Interviewer: A phenylalanine ringed by binder side chains stands out on our target, a DUF6809 family protein from Eubacterium.

The target sequence is: MRFSDMHVHSTFSSDGKSSMNKVITDEEKRLVELMARHQEQLSSFLKNNELVVFEKYIDCFTEYTSLIECQAFEIGFKLAVKMLKNN

The starting minibinder, 73 residues long, is: NLPEMSKDEFYDFMEKELKEKAKRLTKEEIKKLGLDGLSENQVKIIQEIVYIFLIQVIPLKYLEYQLKLNLNQ

Predicted structure:
Amino acid sequence: MRFSDMHVHSTFSSDGKSSMNKVITDEEKRLVELMARHQEQLSSFLKNNELVVFEKYIDCFTEYTSLIECQAFEIGFKLAVKMLKNN
Amino acid sequence: NLPEMSKDEFYDFMEKELKEKAKRLTKEEIKKLGLDGLSENQVKIIQEIVYIFLIQVIPLKYLEYQLKLNLNQ
């Protein structure tokens, strides 16, 4: 996995995050705002049975974000150790 | 049961939480793998890199948080 494939971006940094991750790109920010808006709209359209299926989707979303977090830790840890060994 | 937070408040909260989590998970993983001989500075470097990777997940966690808020309305 390449470092750039971990969605490590900044507006202008070559390493993606040269300081703390205060830098979320304008594009990511725009997409997150759009997704949040559409999620809210979708929630308002769904009733009873359809909402039950949507709740299951949210449960899967929660599990997916937990998995992505575990993967982010694993990749970051392995990269850090590899960098220290090459020094 | 979820507190209502602005986007900025959620991001600030998660940055602080993930900073502490990066420290704890790194120490746990070092013990688990038996990586003896790392200096205190080397451990701090690992923690910082781990933190940089963990905070990339915050946008996804924000969307998850918003989904759950919308369901509880």

Designer: That is target F77, where both binder helices meet it. Every structure and binding outcome here is computed, not measured.

Interviewer: In helix 2, binder N70 rests against target E40. Good or bad for binding: N70→I?

Designer: Neither, by prediction, so the start remains the parent sequence, our best so far. Isoleucine still meets E40, suggesting the amide is dispensable.

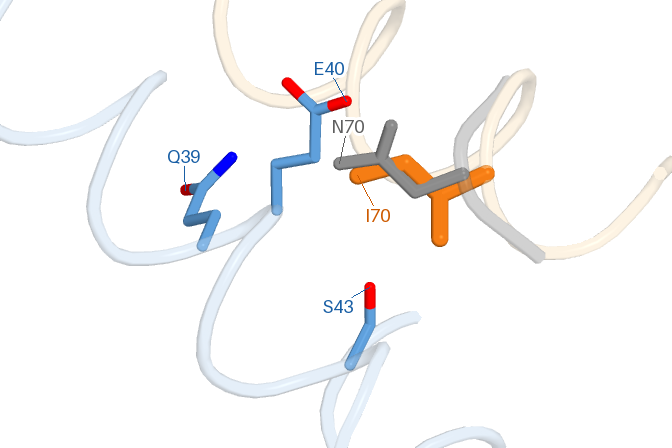
N70→I beside target Q39, E40 and S43, with the old side chain gray, the new orange and target residues blue. These views use one predicted model apiece and draw its polar contacts as dashes; a bond that most other predictions lack is treated as absent in the text.

Interviewer: Binder I30, in helix 1, touches target F77; L63, in helix 2, meets target V32, M35, A36, Q39 and F61. Is I30→A + L63→R expected to bind less well than the parent sequence?

Designer: No, comparable binding is expected. Alanine only grazes F77, but arginine retains V32, M35 and F61, probably through its hydrocarbon stem.

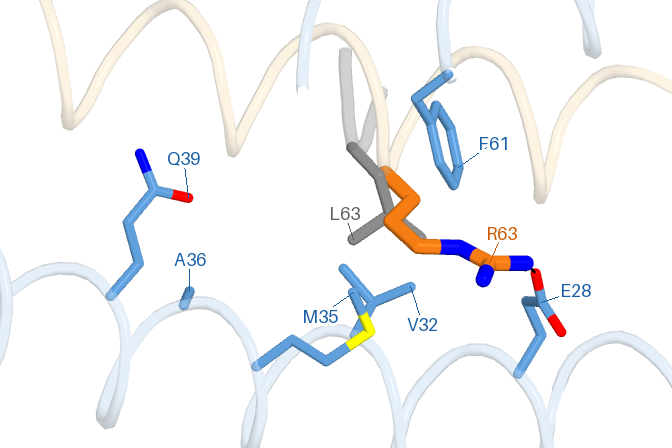
L63→R among target V32, M35, A36 and F61.

Interviewer: Midway along helix 2, V57 contacts target I68 and E69. True or false: V57→N would favor binding.

Designer: False; predicted binding is about unchanged. Asparagine hydrogen-bonds to the I68 backbone, perhaps offsetting binder K61's lost salt bridge to E69.

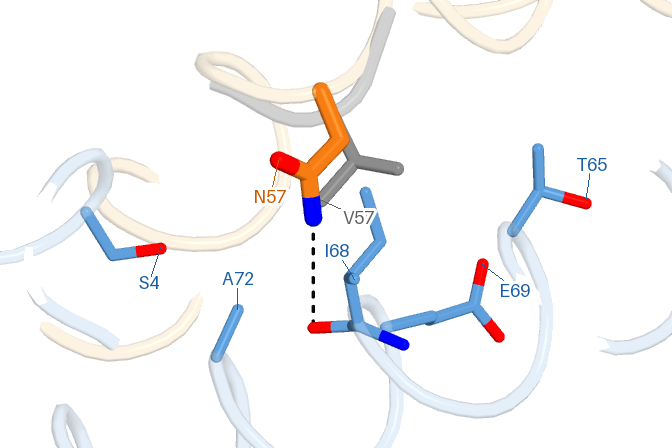
V57→N near target I68 and E69.

Interviewer: L33 in helix 1 touches target F77, and L54 in helix 2 touches target F73. Is L33→Q + L54→F good or bad?

Designer: Good, in the prediction, and both enter the parent sequence. Glutamine hardly reaches F77, while phenylalanine spans target E69, A72 and F73. That broader coverage may explain the gain, though the swaps come together.

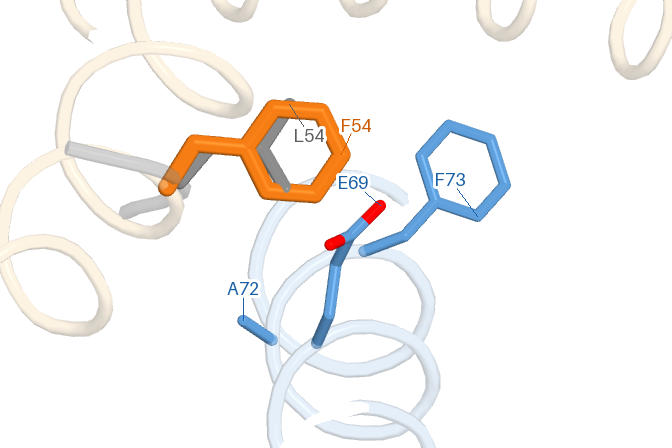
L54→F beside target E69, A72 and F73.

Interviewer: Back to binder V57, against target I68 and E69. Is V57→L predicted to bind less well than the new parent sequence?

Designer: No, similar binding is expected. Leucine keeps the same partners, so its extra carbon seems to add little.

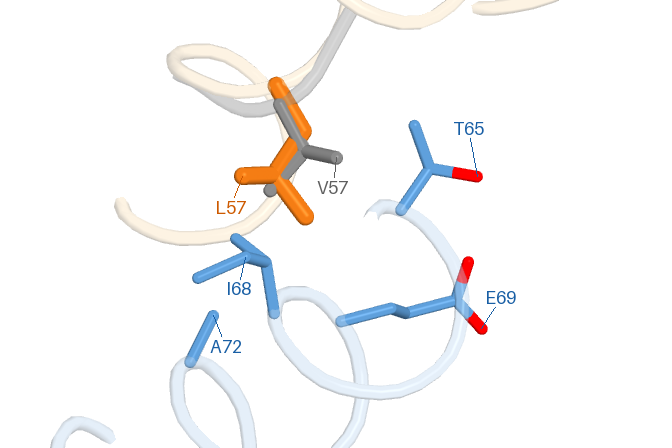
V57→L near target I68 and E69.

Interviewer: Binder I30 touches target F77; I49, in helix 2, covers target G76, A80 and M83. True or false: I30→L + I49→M would help.

Designer: False; modelled binding holds level. Those contacts persist and methionine adds target L79, but the original hydrophobic residues apparently suffice.

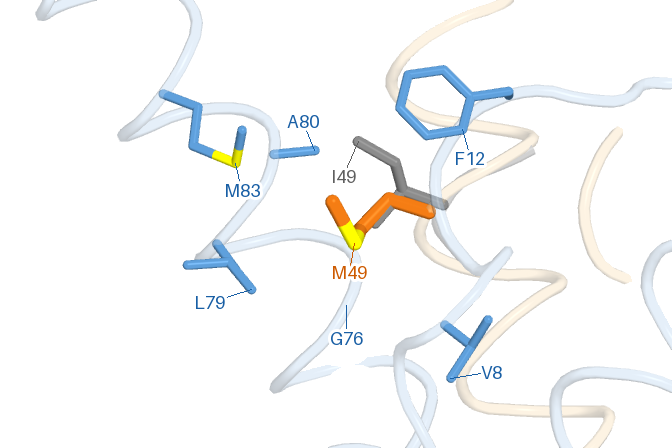
I49→M among target G76, L79, A80 and M83.

Interviewer: E64, in helix 2, lies against target F61 and hydrogen-bonds to target T62 and T65. Good or bad: E64→K?

Designer: Bad; predicted binding weakens. Lysine still contacts F61 and T62 but loses both hydrogen bonds, probably because its charged amine cannot accept them from threonine hydroxyls as a carboxylate can.

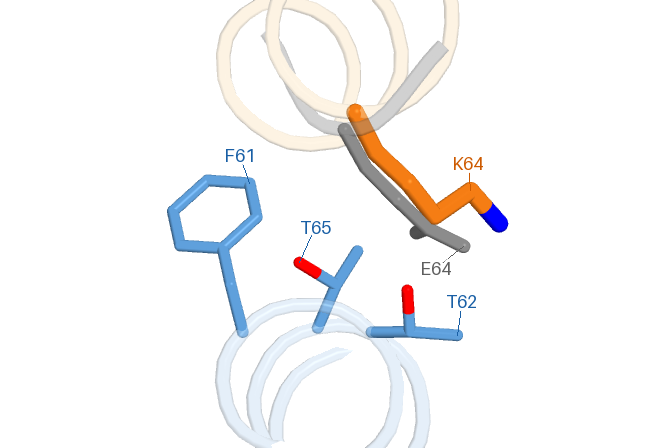
E64→K beside target F61, T62 and T65.

Interviewer: E29 in helix 1 meets target F73 and F77; I45 in helix 2 meets target L84. Would E29→D + I45→P be expected to weaken binding?

Designer: No, comparable binding is expected. Aspartate keeps both rings. Proline loses L84, but binder L38 now reaches it, possibly compensating.

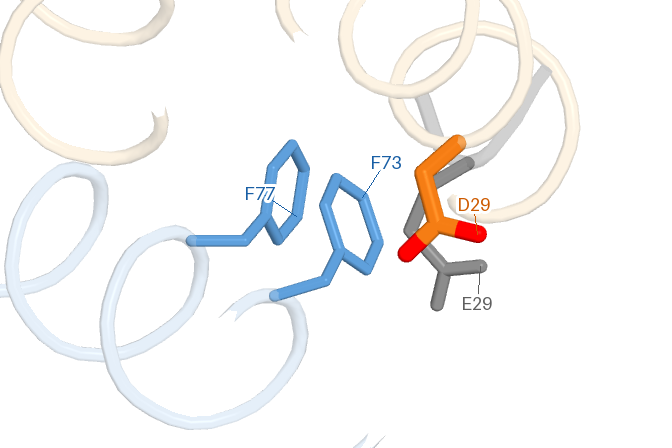
E29→D beside target F73 and F77.

Interviewer: Again, binder I45 meets target L84, and binder I49 covers target G76, A80 and M83. True or false: I45→K + I49→L would favor binding.

Designer: False; little change is predicted. Lysine skims L84, while leucine sits on target L79 and A80. Binder V50 picks up G76, so this patch seems adaptable.

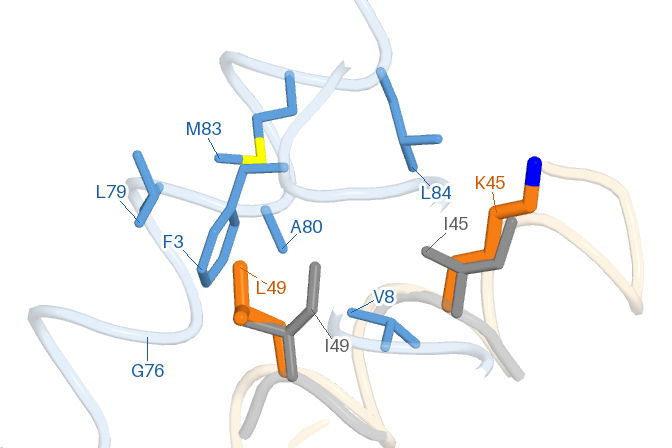
I45→K + I49→L near target L79, A80, M83 and L84.

Interviewer: K7, early in helix 1, forms a salt bridge with target E33 and hydrogen-bonds to target K29's backbone. Good or bad: K7→Q?

Designer: Good for predicted binding, so it joins the parent sequence. Glutamine gives up the bridge, keeps the hydrogen bond and nestles against K29, which now pairs with binder D8. Removing a positive charge may let that target lysine settle closer.

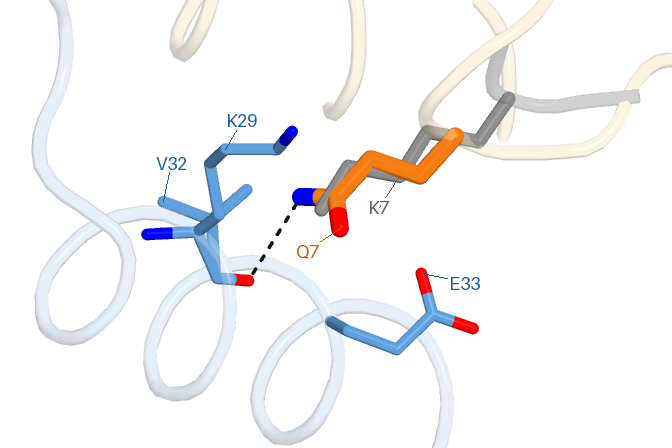
K7→Q near target K29, V32 and E33.

Interviewer: L71, late in helix 2, contacts target F54, E55 and I58. Does predicted binding fall with L71→F?

Designer: No, much the same is expected. The ring finds the same partners, apparently gaining nothing from its size.

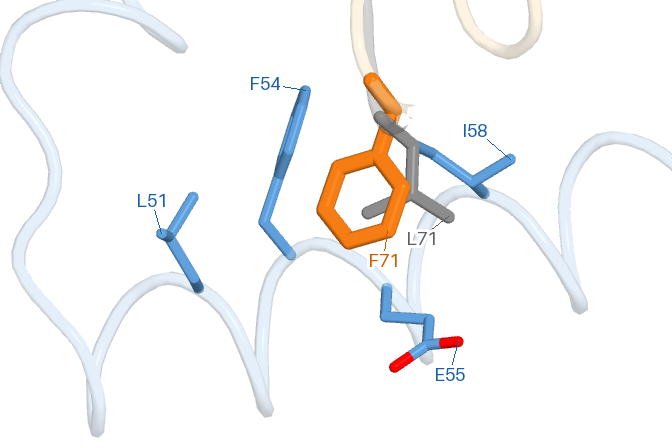
L71→F beside target F54, E55 and I58.

Interviewer: Y62, in helix 2, leans on target V32 and hydrogen-bonds to target E33. True or false: Y62→H would favor binding.

Designer: False; predicted binding is far worse. Histidine keeps V32 but loses the hydrogen bond, probably because it cannot reach as far as tyrosine's hydroxyl.

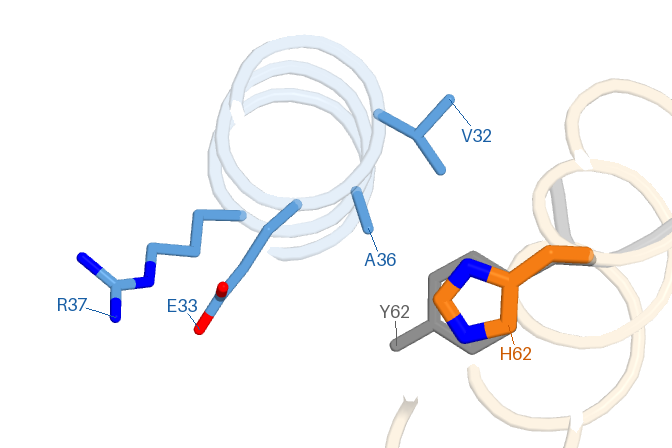
Y62→H beside target V32 and E33.

Interviewer: I46, in helix 2, touches target F77, A80 and L84; the binder's terminal Q73 has no lasting contact. Good or bad: I46→V + Q73→M?

Designer: Neither, as modelled. Valine loses L84 but keeps F77 and A80, which seems enough. Methionine finds no stable partner either.

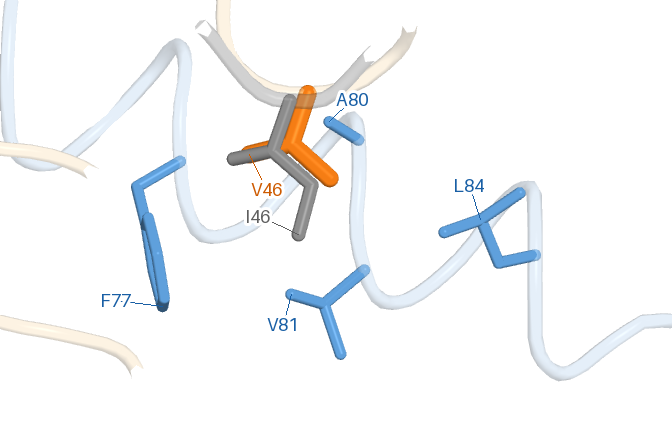
I46→V among target F77, A80 and L84.

Interviewer: In helix 1, L25 contacts target F73 and Q33 grazes target F77. Is L25→I + Q33→M expected to bind less well?

Designer: No, comparable binding is predicted. Isoleucine holds F73 and methionine restores packing against F77, suggesting that ring already has enough cover.

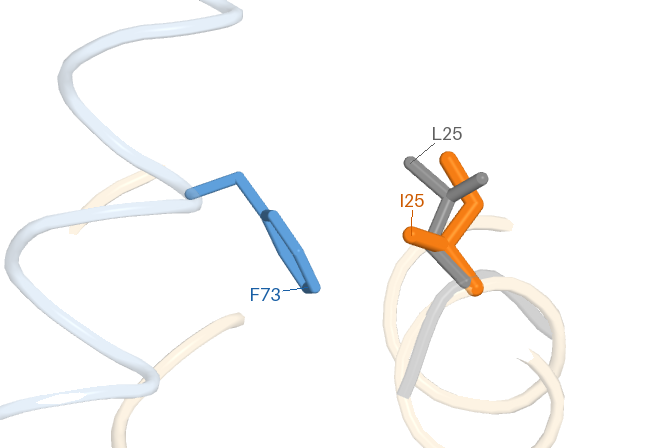
L25→I beside target F73.

Interviewer: Binder F54 spans target E69, A72 and F73; L60, further along helix 2, touches target I68. True or false: F54→N + L60→V would help.

Designer: False; it is predicted to disfavor binding. Asparagine only hydrogen-bonds to the F73 backbone, while valine meets target F61, T65 and I68. Lost hydrophobic packing at binder position 54 is the likelier cause, though neither swap is isolated.

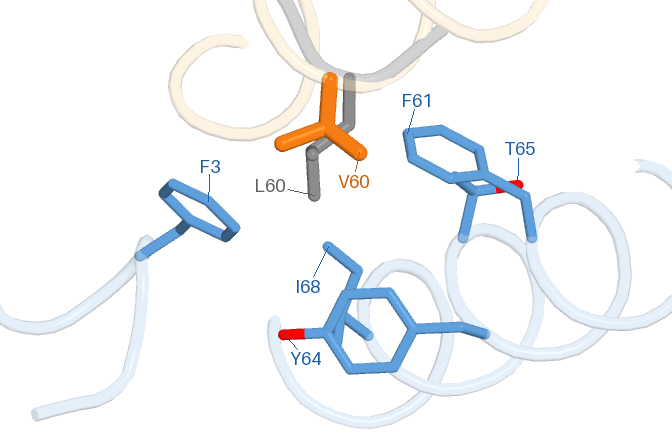
L60→V near target F61, T65 and I68.

Interviewer: F53, in helix 2, covers target A72, I75, G76 and L79. Good or bad: F53→M?

Designer: Neither, by prediction. Methionine retains only A72 and I75, but binder V50 takes up G76, perhaps making the ring unnecessary.

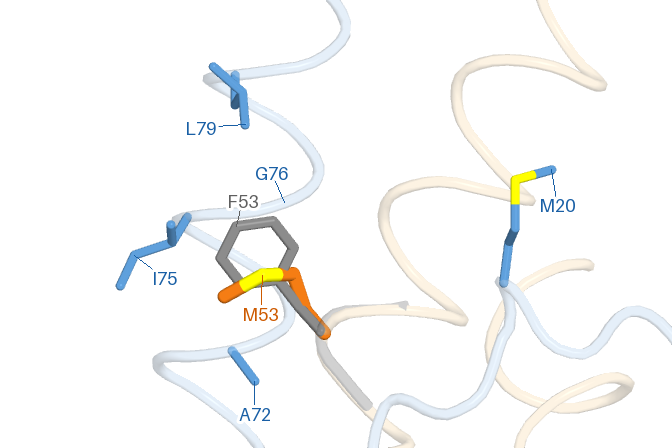
F53→M among target A72, I75, G76 and L79.

Interviewer: With binder F53 on that patch and binder I46 on target F77, A80 and L84, would I46→V + F53→Y be expected to weaken binding?

Designer: No, similar binding is predicted. Valine again drops L84, while tyrosine preserves the ring's contacts, so its hydroxyl appears tolerated.

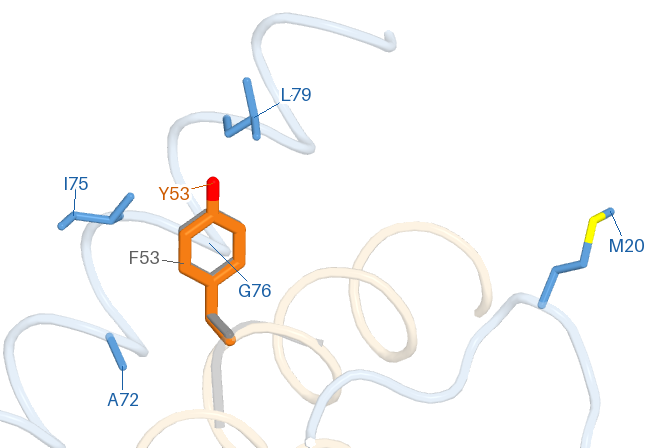
F53→Y among target A72, I75, G76 and L79.

Interviewer: Binder I46 has those same partners, and binder V57 meets target I68 and E69. True or false: I46→V + V57→N would favor binding.

Designer: False; computed binding scarcely moves. Valine keeps target F77 and A80, and asparagine again bonds to the I68 backbone, plausibly balancing lost packing.

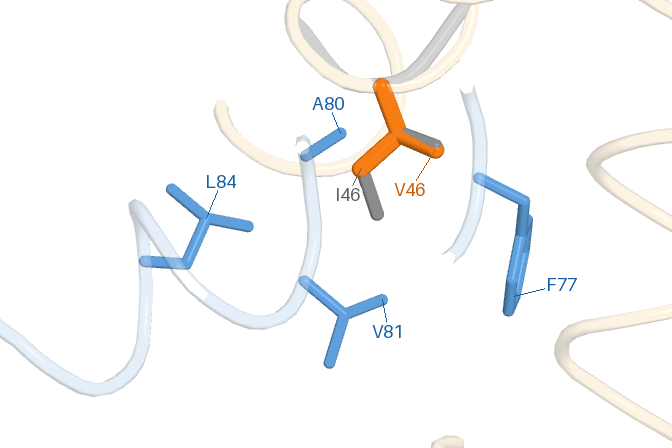
I46→V near target F77, A80, V81 and L84.

Interviewer: Binder E29 meets target F73 and F77; L67, in helix 2, sits among target Q39, F54, Y57, I58 and F61. Good or bad: E29→M + L67→E?

Designer: Bad for predicted binding. Methionine keeps both partners. Glutamate hydrogen-bonds to Q39 and retains I58, but loses the aromatic residues. A charge in that oily pocket is probably costly, although the pairing leaves the cause uncertain.

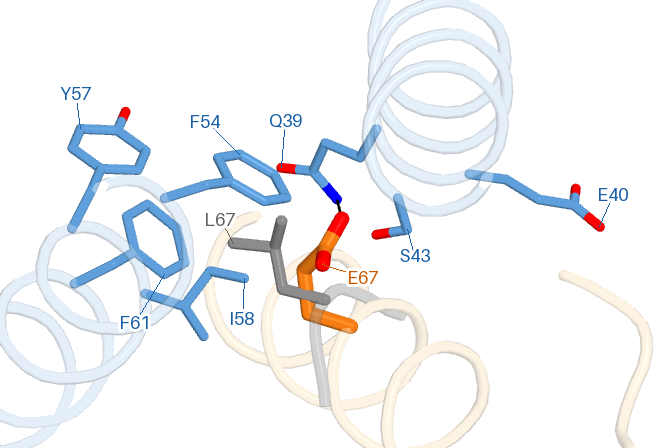
L67→E among target Q39, F54, Y57, I58 and F61.

Interviewer: Which design comes out best?

Designer: The one carrying K7→Q + L33→Q + L54→F. It is predicted to bind far better than the start, with a confidently modelled interface.

Its sequence is: NLPEMSQDEFYDFMEKELKEKAKRLTKEEIKKQGLDGLSENQVKIIQEIVYIFFIQVIPLKYLEYQLKLNLNQ

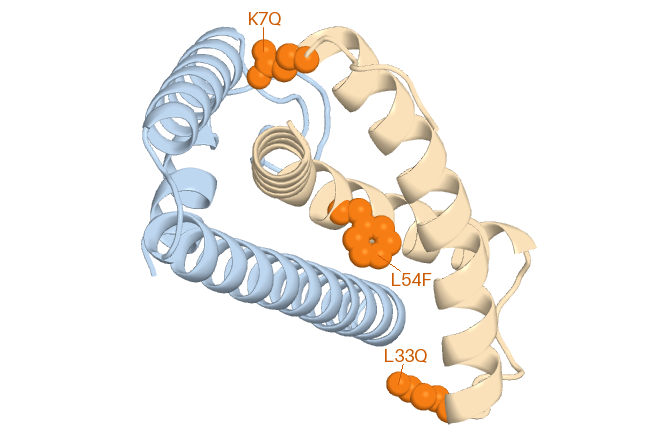
The final complex, with the target pale blue, the binder pale orange and changed side chains as orange spheres.

Interviewer: What does this target want from a binder?

Designer: The predictions favor a long hydrophobic face against target I68 through L84. Binder positions 46, 49, 53 and 57 tolerate some variation, while 54 seems to prefer an aromatic ring. Extra packing around target F77 brings no evident gain.

They also favor well-placed polar groups on the binder: glutamine at 7 beside target K29, glutamate at 64 facing the target threonines, and especially tyrosine at 62 reaching target E33. Avoid histidine at 62 and lysine at 64. Less certainly, since the evidence comes from paired swaps, avoid a small polar residue at 54, and keep leucine rather than a charge at 67.